Mutating a minibinder against KNR4

The target is the cell wall assembly/cell proliferation coordinating protein KNR4 from Pseudanabaena, possibly one domain of it: MKSKKMIMNSLKKIEYILEKILKLDRDPRRQSELIAGLPKQEIIDTFANHKLLPPDLLIQIYEKYNGILWLNPFFSFLSLESAFELYNAYRDIKKDCNDFAWESTWFPIFDQNADIQICINLENLSLITVDLECDSTEVIANHYEDYLDALVEVFEMGSYILQPYDSIELDELVWDELREKYKI

The starting design is a 71-residue minibinder: RRRRFRFDDRDFVRLVVFKALLKQLIKIAEQIKDSDDDDDNEEKIEKLEKLLPKLIKLLQDYFDNDDDDRD

Predicted complex (target, then binder):
Amino acid sequence: MKSKKMIMNSLKKIEYILEKILKLDRDPRRQSELIAGLPKQEIIDTFANHKLLPPDLLIQIYEKYNGILWLNPFFSFLSLESAFELYNAYRDIKKDCNDFAWESTWFPIFDQNADIQICINLENLSLITVDLECDSTEVIANHYEDYLDALVEVFEMGSYILQPYDSIELDELVWDELREKYKI
Amino acid sequence: RRRRFRFDDRDFVRLVVFKALLKQLIKIAEQIKDSDDDDDNEEKIEKLEKLLPKLIKLLQDYFDNDDDDRD
Repeated sequence: MKSKKMIMNSLKKIEYILEKILKLDRDPRRQSELIAGLPKQEIIDTFANHKLLPPDLLIQIYEKYNGILWLNPFFSFLSLESAFELYNAYRDIKKDCNDFAWESTWFPIFDQNADIQICINLENLSLITVDLECDSTEVIANHYEDYLDALVEVFEMGSYILQPYDSIELDELVWDELREKYKI
Repeated sequence: RRRRFRFDDRDFVRLVVFKALLKQLIKIAEQIKDSDDDDDNEEKIEKLEKLLPKLIKLLQDYFDNDDDDRD
């Protein structure tokens, strides 16, 4: 029954990554905003009002954080309200434009500079990017835990570069190897 | 904290939706411009007629949301 630091659930992996990002020597004019979490029943009820079932991951995250703004550098975890506002807007667009590159099982959880959203597929827990500028989509992980494991390893190895404007860039060669290792 | 380079969470959503609508409108308009097929263009014009009011409403909501009343 000894403590096992090598085994982390998904929320612990996210919090590890978050802690590493927040400890970087960043421009004090740009600070992340951590928004207080929601009661569990409120999260469940919100998804139910949209006839959706929240995966356990989203319940765990939204109980702790109802948004994490300006994480890296304009990369933000959307509050539940904002995520649903975007989800509903995308469904509305898809209704009128069937070639819009989004599907109703793709729940948006991250936004990068209003150009790229990361969605989680509510049916299979894959991660998909929706790139508005290129009008394209990409499955970036068949399961979100593979992507989290790769990111944890990036921060364990210190394989990132802090650039001007508080941009955190990945070492391309290391990231390519990790993506192949974790099949992302 | 002042909002010089920072949007709050709702500002992100509005910008994302604005860009999505605008990109769809531009895409359709270019398809109409590049085509001589009247039947295909009529369908695309109908899509524009559905999307334009959504974009206008988004802009109206943005300007109307500068006070306590969210609607």

The target site mixes hydrophobic residues, including Trp70, Leu86, Tyr90, Phe100 and Ala114, with acidic ones such as Asp96, Asp99, Asp115 and Asp135. The binder lays its first helix across this surface, while its second helix meets target Asp96 and Cys97. All structures and binding effects here are computed predictions, not experimental findings.

Mutant 1. The binder is altered by R6I+K47H, and its predicted grip stays about the same. Binder position 6, in a loop, gives up a faint contact with target Glu33. In the second helix, His47 rests against target Cys97, where lysine only grazed Asp96 and Asn98. Binder Gln24 also gains a hydrogen bond to target Asp99, but these additions bring no clear benefit, and the starting design stays.

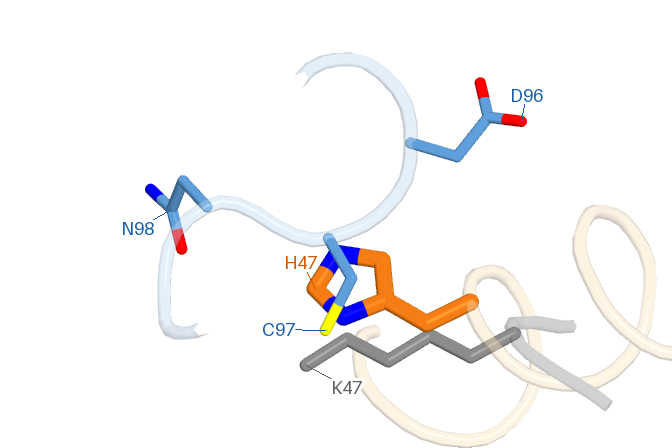
K47H beside target Asp96, Cys97 and Asn98, with the old side chain gray, the new one orange and target residues blue. Here and below, any dashes link polar atoms that lie close in one sampled model; the text goes by what most predictions agree on, which may be fewer bonds.

Mutant 2. Introduced into the starting design, R1N+D9N produces no net change in predicted binding. Binder position 1 has no lasting contact in either form. In the first helix, Asp9 hydrogen-bonds to target Ser79 and Ser82, whereas Asn9 merely brushes them. These bonds may add little overall, perhaps because water offers competing partners. Neither mutation is kept.

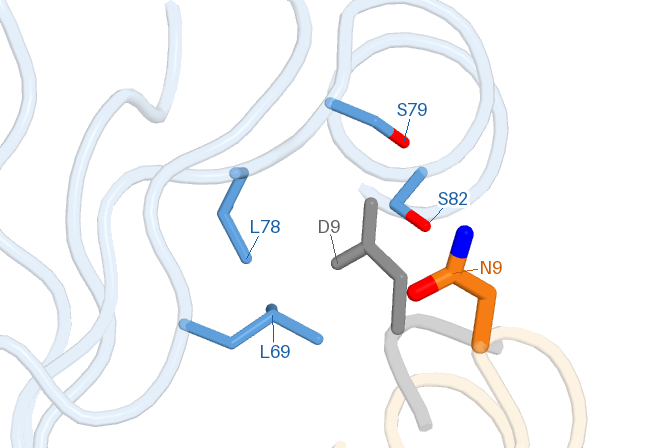
D9N with target Leu69, Ser79 and Ser82.

Mutant 3. What V13H does is reduce predicted binding. Binder Val13, in the first helix, fits against target Ser82, Glu85 and Leu86. Histidine hydrogen-bonds to Glu85 but loses the other contacts. The polar bond seems a poor trade for the fit of a small hydrophobic side chain, and valine stays.

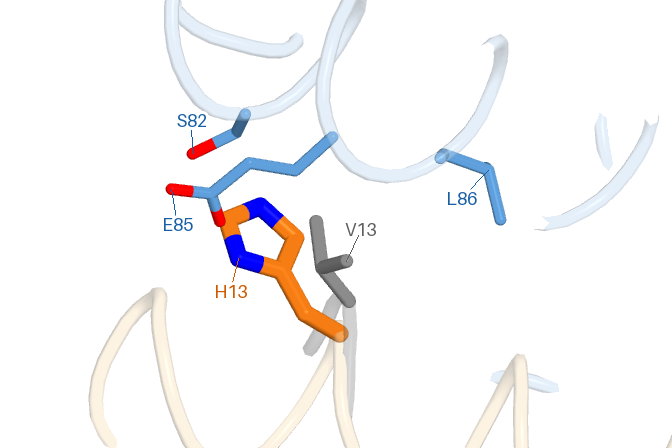
V13H with target Ser82, Glu85 and Leu86.

Mutant 4. For V16I, the predicted outcome is a gain of affinity. Binder Val16, in the first helix, touches target Leu86, Tyr90, Ala114 and Gln117, and isoleucine exchanges the Gln117 contact for one with Asp111. It keeps valine's branch near the backbone and adds a carbon, plausibly filling this partly hydrophobic hollow better. This becomes the best design so far.

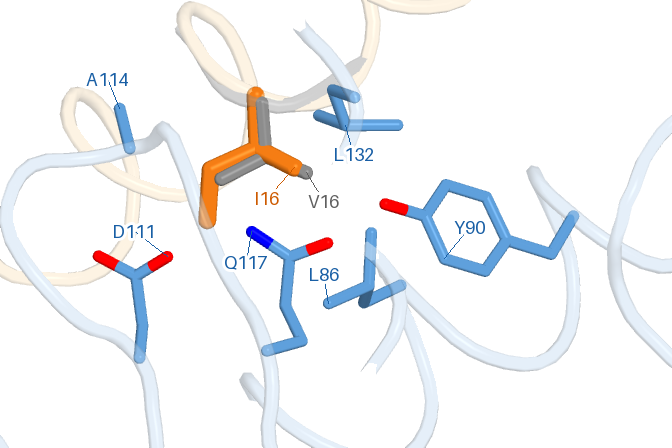
V16I among target Leu86, Tyr90, Asp111, Ala114 and Gln117.

Mutant 5. The L15M+A20V mutant's engagement with the target is predicted to fade. In the first helix, binder Met15 meets target Ala114 just as leucine did. Binder Val20 adds target Tyr90 and Ile93 to alanine's contacts with Phe100 and Leu132, while binder Phe12 loses target Asp111. The contacts do not explain the decline, and neither mutation can be singled out. Both are dropped.

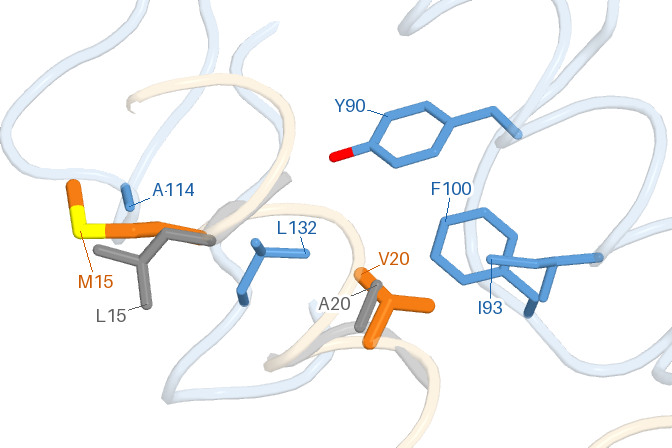
L15M+A20V with target Tyr90, Ile93, Phe100, Ala114 and Leu132.

Mutant 6. The binder with R6G is expected to bind about as avidly as the best design so far. Neither arginine nor glycine holds on to the target from this loop position, and contacts gained and lost elsewhere appear to balance. The design is left unchanged.

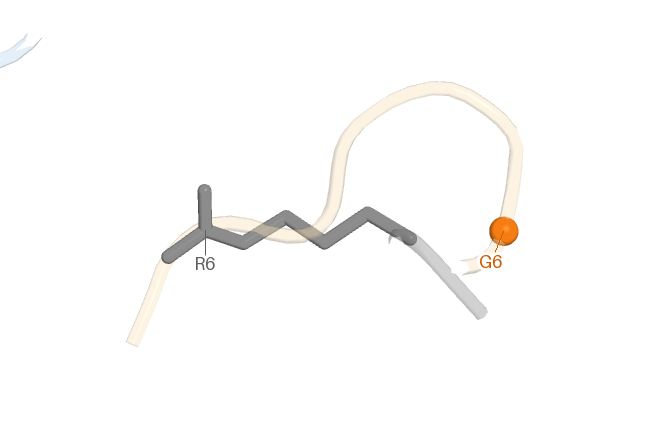
R6G, with the old binder overlaid on the new pose and no target residue near enough to draw.

Mutant 7. The binder is altered by I16N+Q24E, which loosens its predicted grip. Binder Asn16 hydrogen-bonds to target Asp111 and Gln117 but gives up Leu86 and Tyr90. Further along the helix, Glu24 loses glutamine's hydrogen bond to target Asp135 and puts a negative charge near both Asp99 and Asp135. Lost hydrophobic packing, repulsion or both could be responsible, and the pair is discarded.

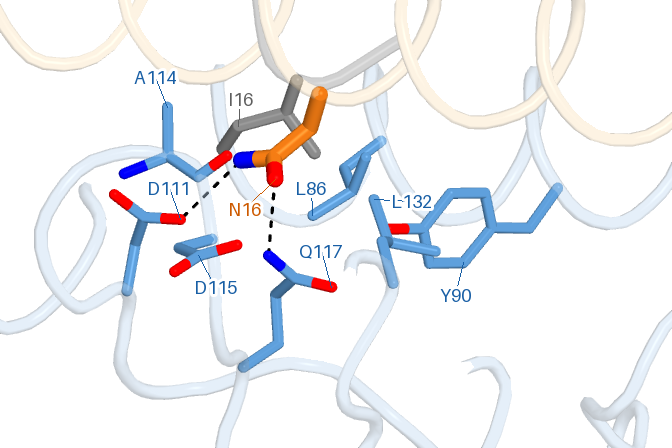
I16N among target Leu86, Tyr90, Asp111 and Gln117.

Mutant 8. Introduced into the best design so far, K19F+K54H produces a loss in predicted binding. Binder Lys19, in the first helix, forms a salt bridge with target Asp115 and hydrogen-bonds to the Ala114 backbone, while phenylalanine only skims Ala114. In the second helix, His54 replaces a salt bridge to target Asp96 with a hydrogen bond. Removing positive charge from an acidic site is a likely cost, and both lysines stay.

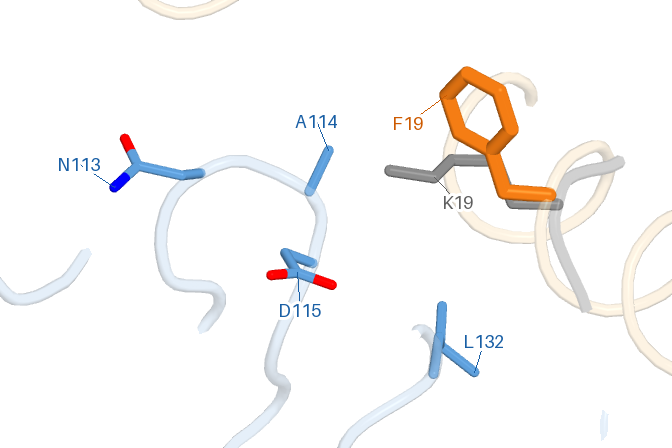
K19F with target Ala114 and Asp115.

Mutant 9. What F7I+I16L does is reduce modelled binding. Binder loop position 7 touches target Trp70 with either side chain. Binder Leu16 trades target Tyr90 for Gln117, and binder Lys19 stops lying against target Ala114. Leucine's different branching may fit less well, or Trp70 may prefer an aromatic partner. Neither mutation is retained.

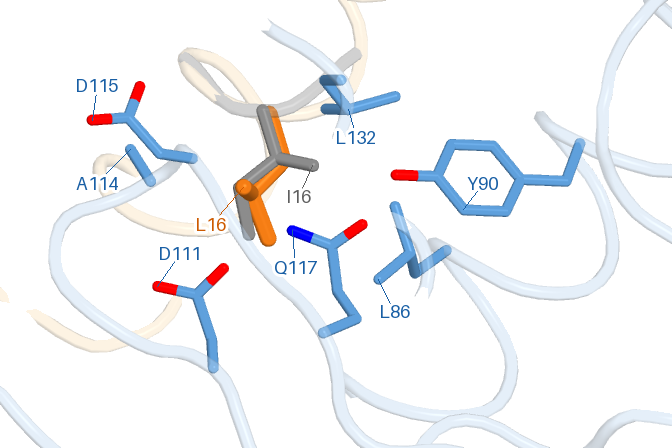
I16L among target Leu86, Tyr90, Ala114 and Gln117.

Mutant 10. For K19L+K54M, the predicted outcome is a loss of affinity. Binder Leu19 hardly reaches target Ala114, and binder Met54 leans on target Asp92. The salt bridges to Asp115 and Asp96 vanish again, as in mutant 8, suggesting that at least one of these lysines matters. Both are preserved.

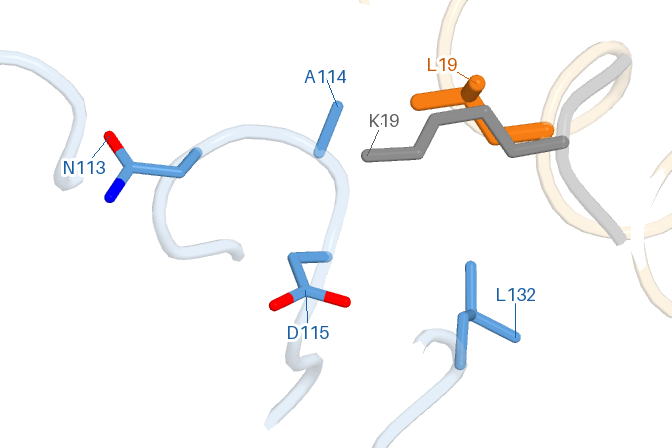
K19L with target Ala114 and Asp115.

Mutant 11. The K27R+L51F mutant's engagement with the target is expected to weaken. Binder Lys27, in the first helix, pairs with target Asp99 and Asp135, but arginine keeps only Asp135. In the second helix, Phe51 adds target Asp96 to leucine's Cys97 contact, while binder Lys50 loses Asp96. Either the missing salt bridge or the bulkier ring could account for the result, and the pair is set aside.

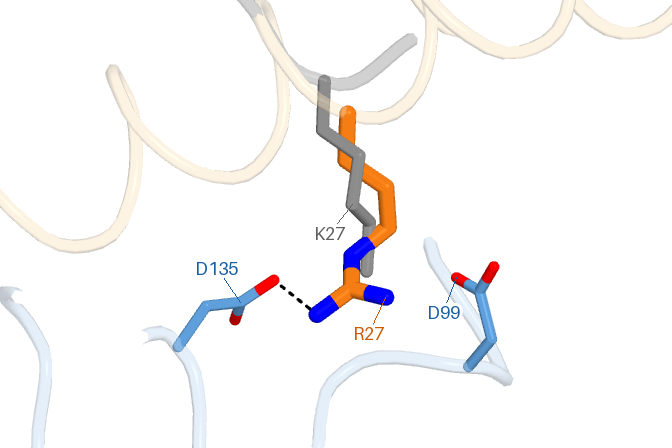
K27R with target Asp99 and Asp135.

Mutant 12. The binder with D9E+F12L is expected to bind more avidly than the best design so far. Binder Glu9 keeps the hydrogen bonds to target Ser79 and Ser82, and now also lies against Ser82 and bonds to the Ser79 backbone. One helical turn along, Leu12 retains target Trp70 and exchanges Asp111 and Asn113 for Ala114. The longer acid, the smaller hydrophobic group or both may seat the helix better. Both are carried forward with V16I.

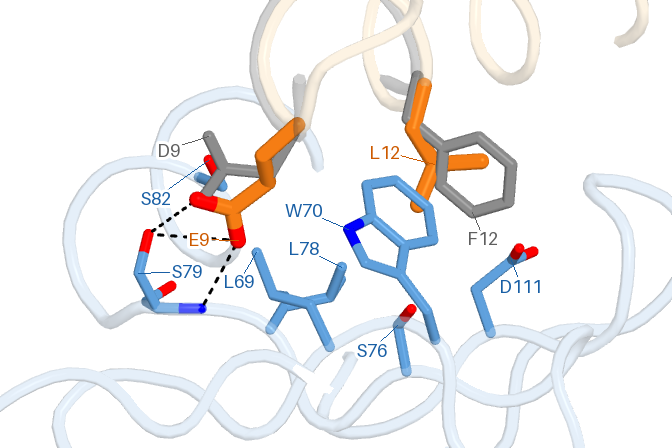
D9E+F12L with target Leu69, Trp70, Ser79, Ser82 and Asp111.

Mutant 13. The binder is altered by L12I+V13F, and its predicted grip slackens. Binder Ile12 keeps target Trp70 but swaps Ala114 for Asp111. Binder Phe13 reaches target Ala89 and leaves Ser82. Together with V13H, this suggests that rings suit position 13 poorly, although L12I may contribute. Neither is kept.

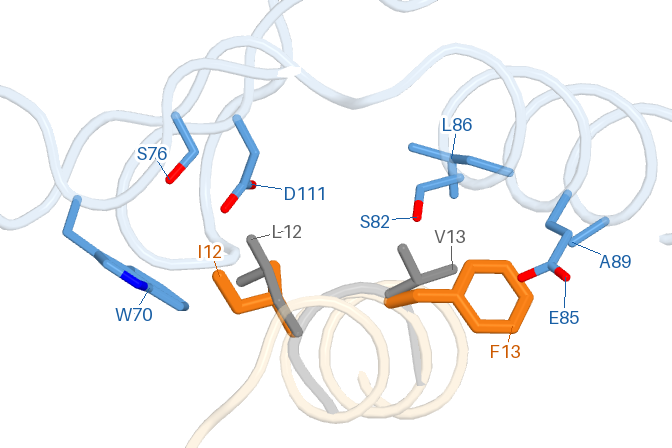
L12I+V13F with target Trp70, Ser82, Leu86, Ala89 and Asp111.

Mutant 14. Introduced into the best design so far, A20L+K23R produces no clear change in predicted binding. Binder Leu20 settles against target Tyr90, Ile93, Phe100 and Leu132, a patch that alanine only grazes here, while binder Ile16 loses Tyr90. One turn along, Arg23 lacks lysine's hydrogen bond to the backbone of target Glu133. Gains and losses may cancel, and the pair is not adopted.

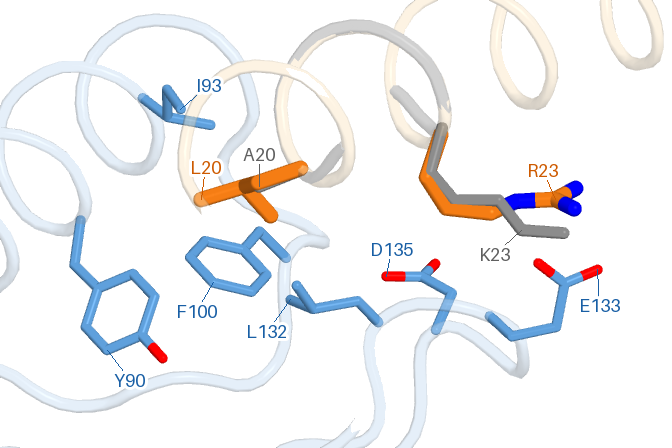
A20L+K23R with target Tyr90, Ile93, Phe100, Leu132, Glu133 and Asp135.

Mutant 15. What R6G+K47E does is boost predicted binding. Binder position 6 remains free of stable contacts. Binder Glu47 rests on target Cys97, where lysine brushed Asp96 and Asn98, and binder Lys23 gains a salt bridge with target Glu133. R6G alone was neutral in an earlier design, which points toward K47E. Yet His47 also reached Cys97 without benefit, and Glu47 sits near the like charge of target Asp99, so its own contacts do not explain the gain. Both mutations are carried forward.

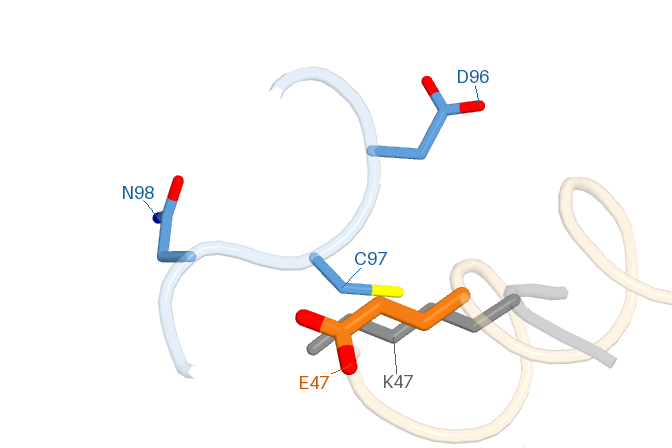
K47E with target Asp96, Cys97 and Asn98.

Mutant 16. For F5S+V17I, the predicted outcome is essentially unchanged affinity. Binder loop position 5 makes no persistent contact either way. In the first helix, Ile17 adds target Leu86 to valine's Ala89 contact, but binder Val13 loses Leu86. The contact seems simply to change hands, and neither mutation is kept.

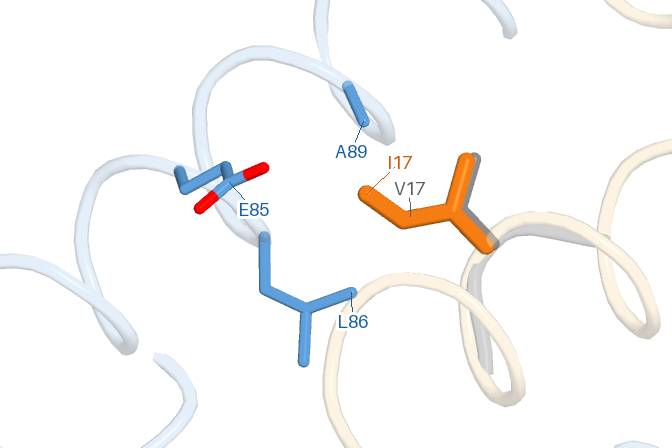
V17I with target Glu85, Leu86 and Ala89.

Mutant 17. The V17I+K23R mutant's engagement with the target is predicted to remain steady. Binder Ile17 touches only target Ala89, as valine does. Binder Arg23 loses the salt bridge with target Glu133, which suggests that this pairing is dispensable. The best design so far stands.

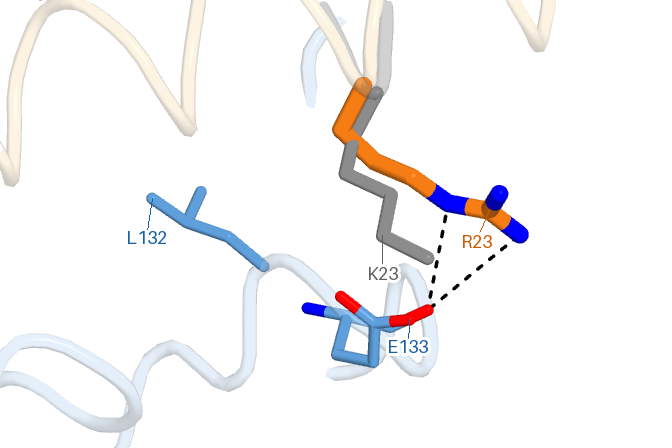
K23R with target Leu132 and Glu133.

Mutant 18. The binder with F5S+K23R is expected to bind about as avidly as the best design so far. Binder Ser5 again finds no regular partner. Binder Arg23 trades the salt bridge with target Glu133 for a hydrogen bond to its backbone and a contact with Asp135. This acidic stretch appears to accept either basic residue, and the pair is not taken up.

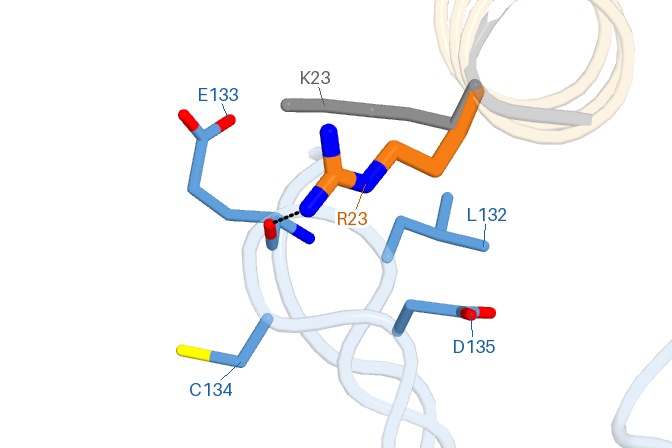
K23R with target Leu132, Glu133 and Asp135.

The best design overall is mutant 15, which carries R6G+D9E+F12L+V16I+K47E and is predicted to bind far better than the start, with a confidently modelled interface: RRRRFGFDERDLVRLIVFKALLKQLIKIAEQIKDSDDDDDNEEKIEELEKLLPKLIKLLQDYFDNDDDDRD

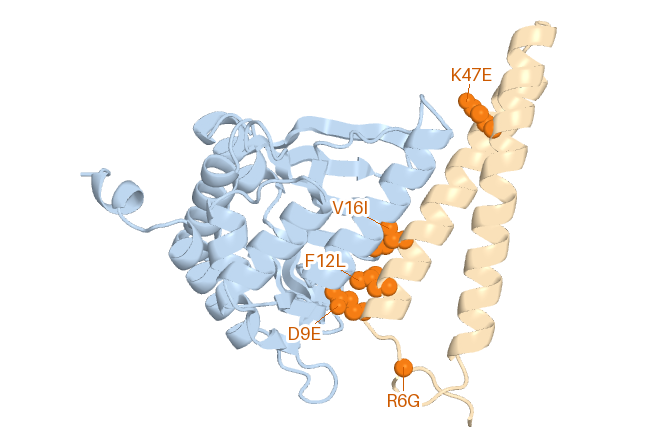
The final complex, with the target pale blue, the binder pale orange and side chains that differ from the start as orange spheres.

Against this target, the predictions favor a first helix with a closely fitted aliphatic face. The clearest single preference is binder Ile16, against target Leu86, Asp111 and Ala114. Around it, they favor a compact valine at binder position 13 and the combination of Leu12, beside target Trp70, with Glu9, bonded to target Ser79 and Ser82. Valine suffices at binder position 17, and alanine at 20.

They also favor lysines facing the target's acids: binder Lys19 at Asp115, Lys27 at Asp99 and Asp135, and Lys54 at Asp96, although none is tested alone. Binder position 23 appears to accept lysine or arginine. Position 47 is an exception to charge matching, since glutamate is favored there in the company of Gly6.

The changes to avoid, with the caution that most are seen only in pairs, are rings at binder position 13, asparagine or leucine at 16, an acid at 24, and uncharged replacements for Lys19 and Lys54. In these predictions, a new hydrogen bond is a poor bargain when it costs hydrophobic packing at the center of the site.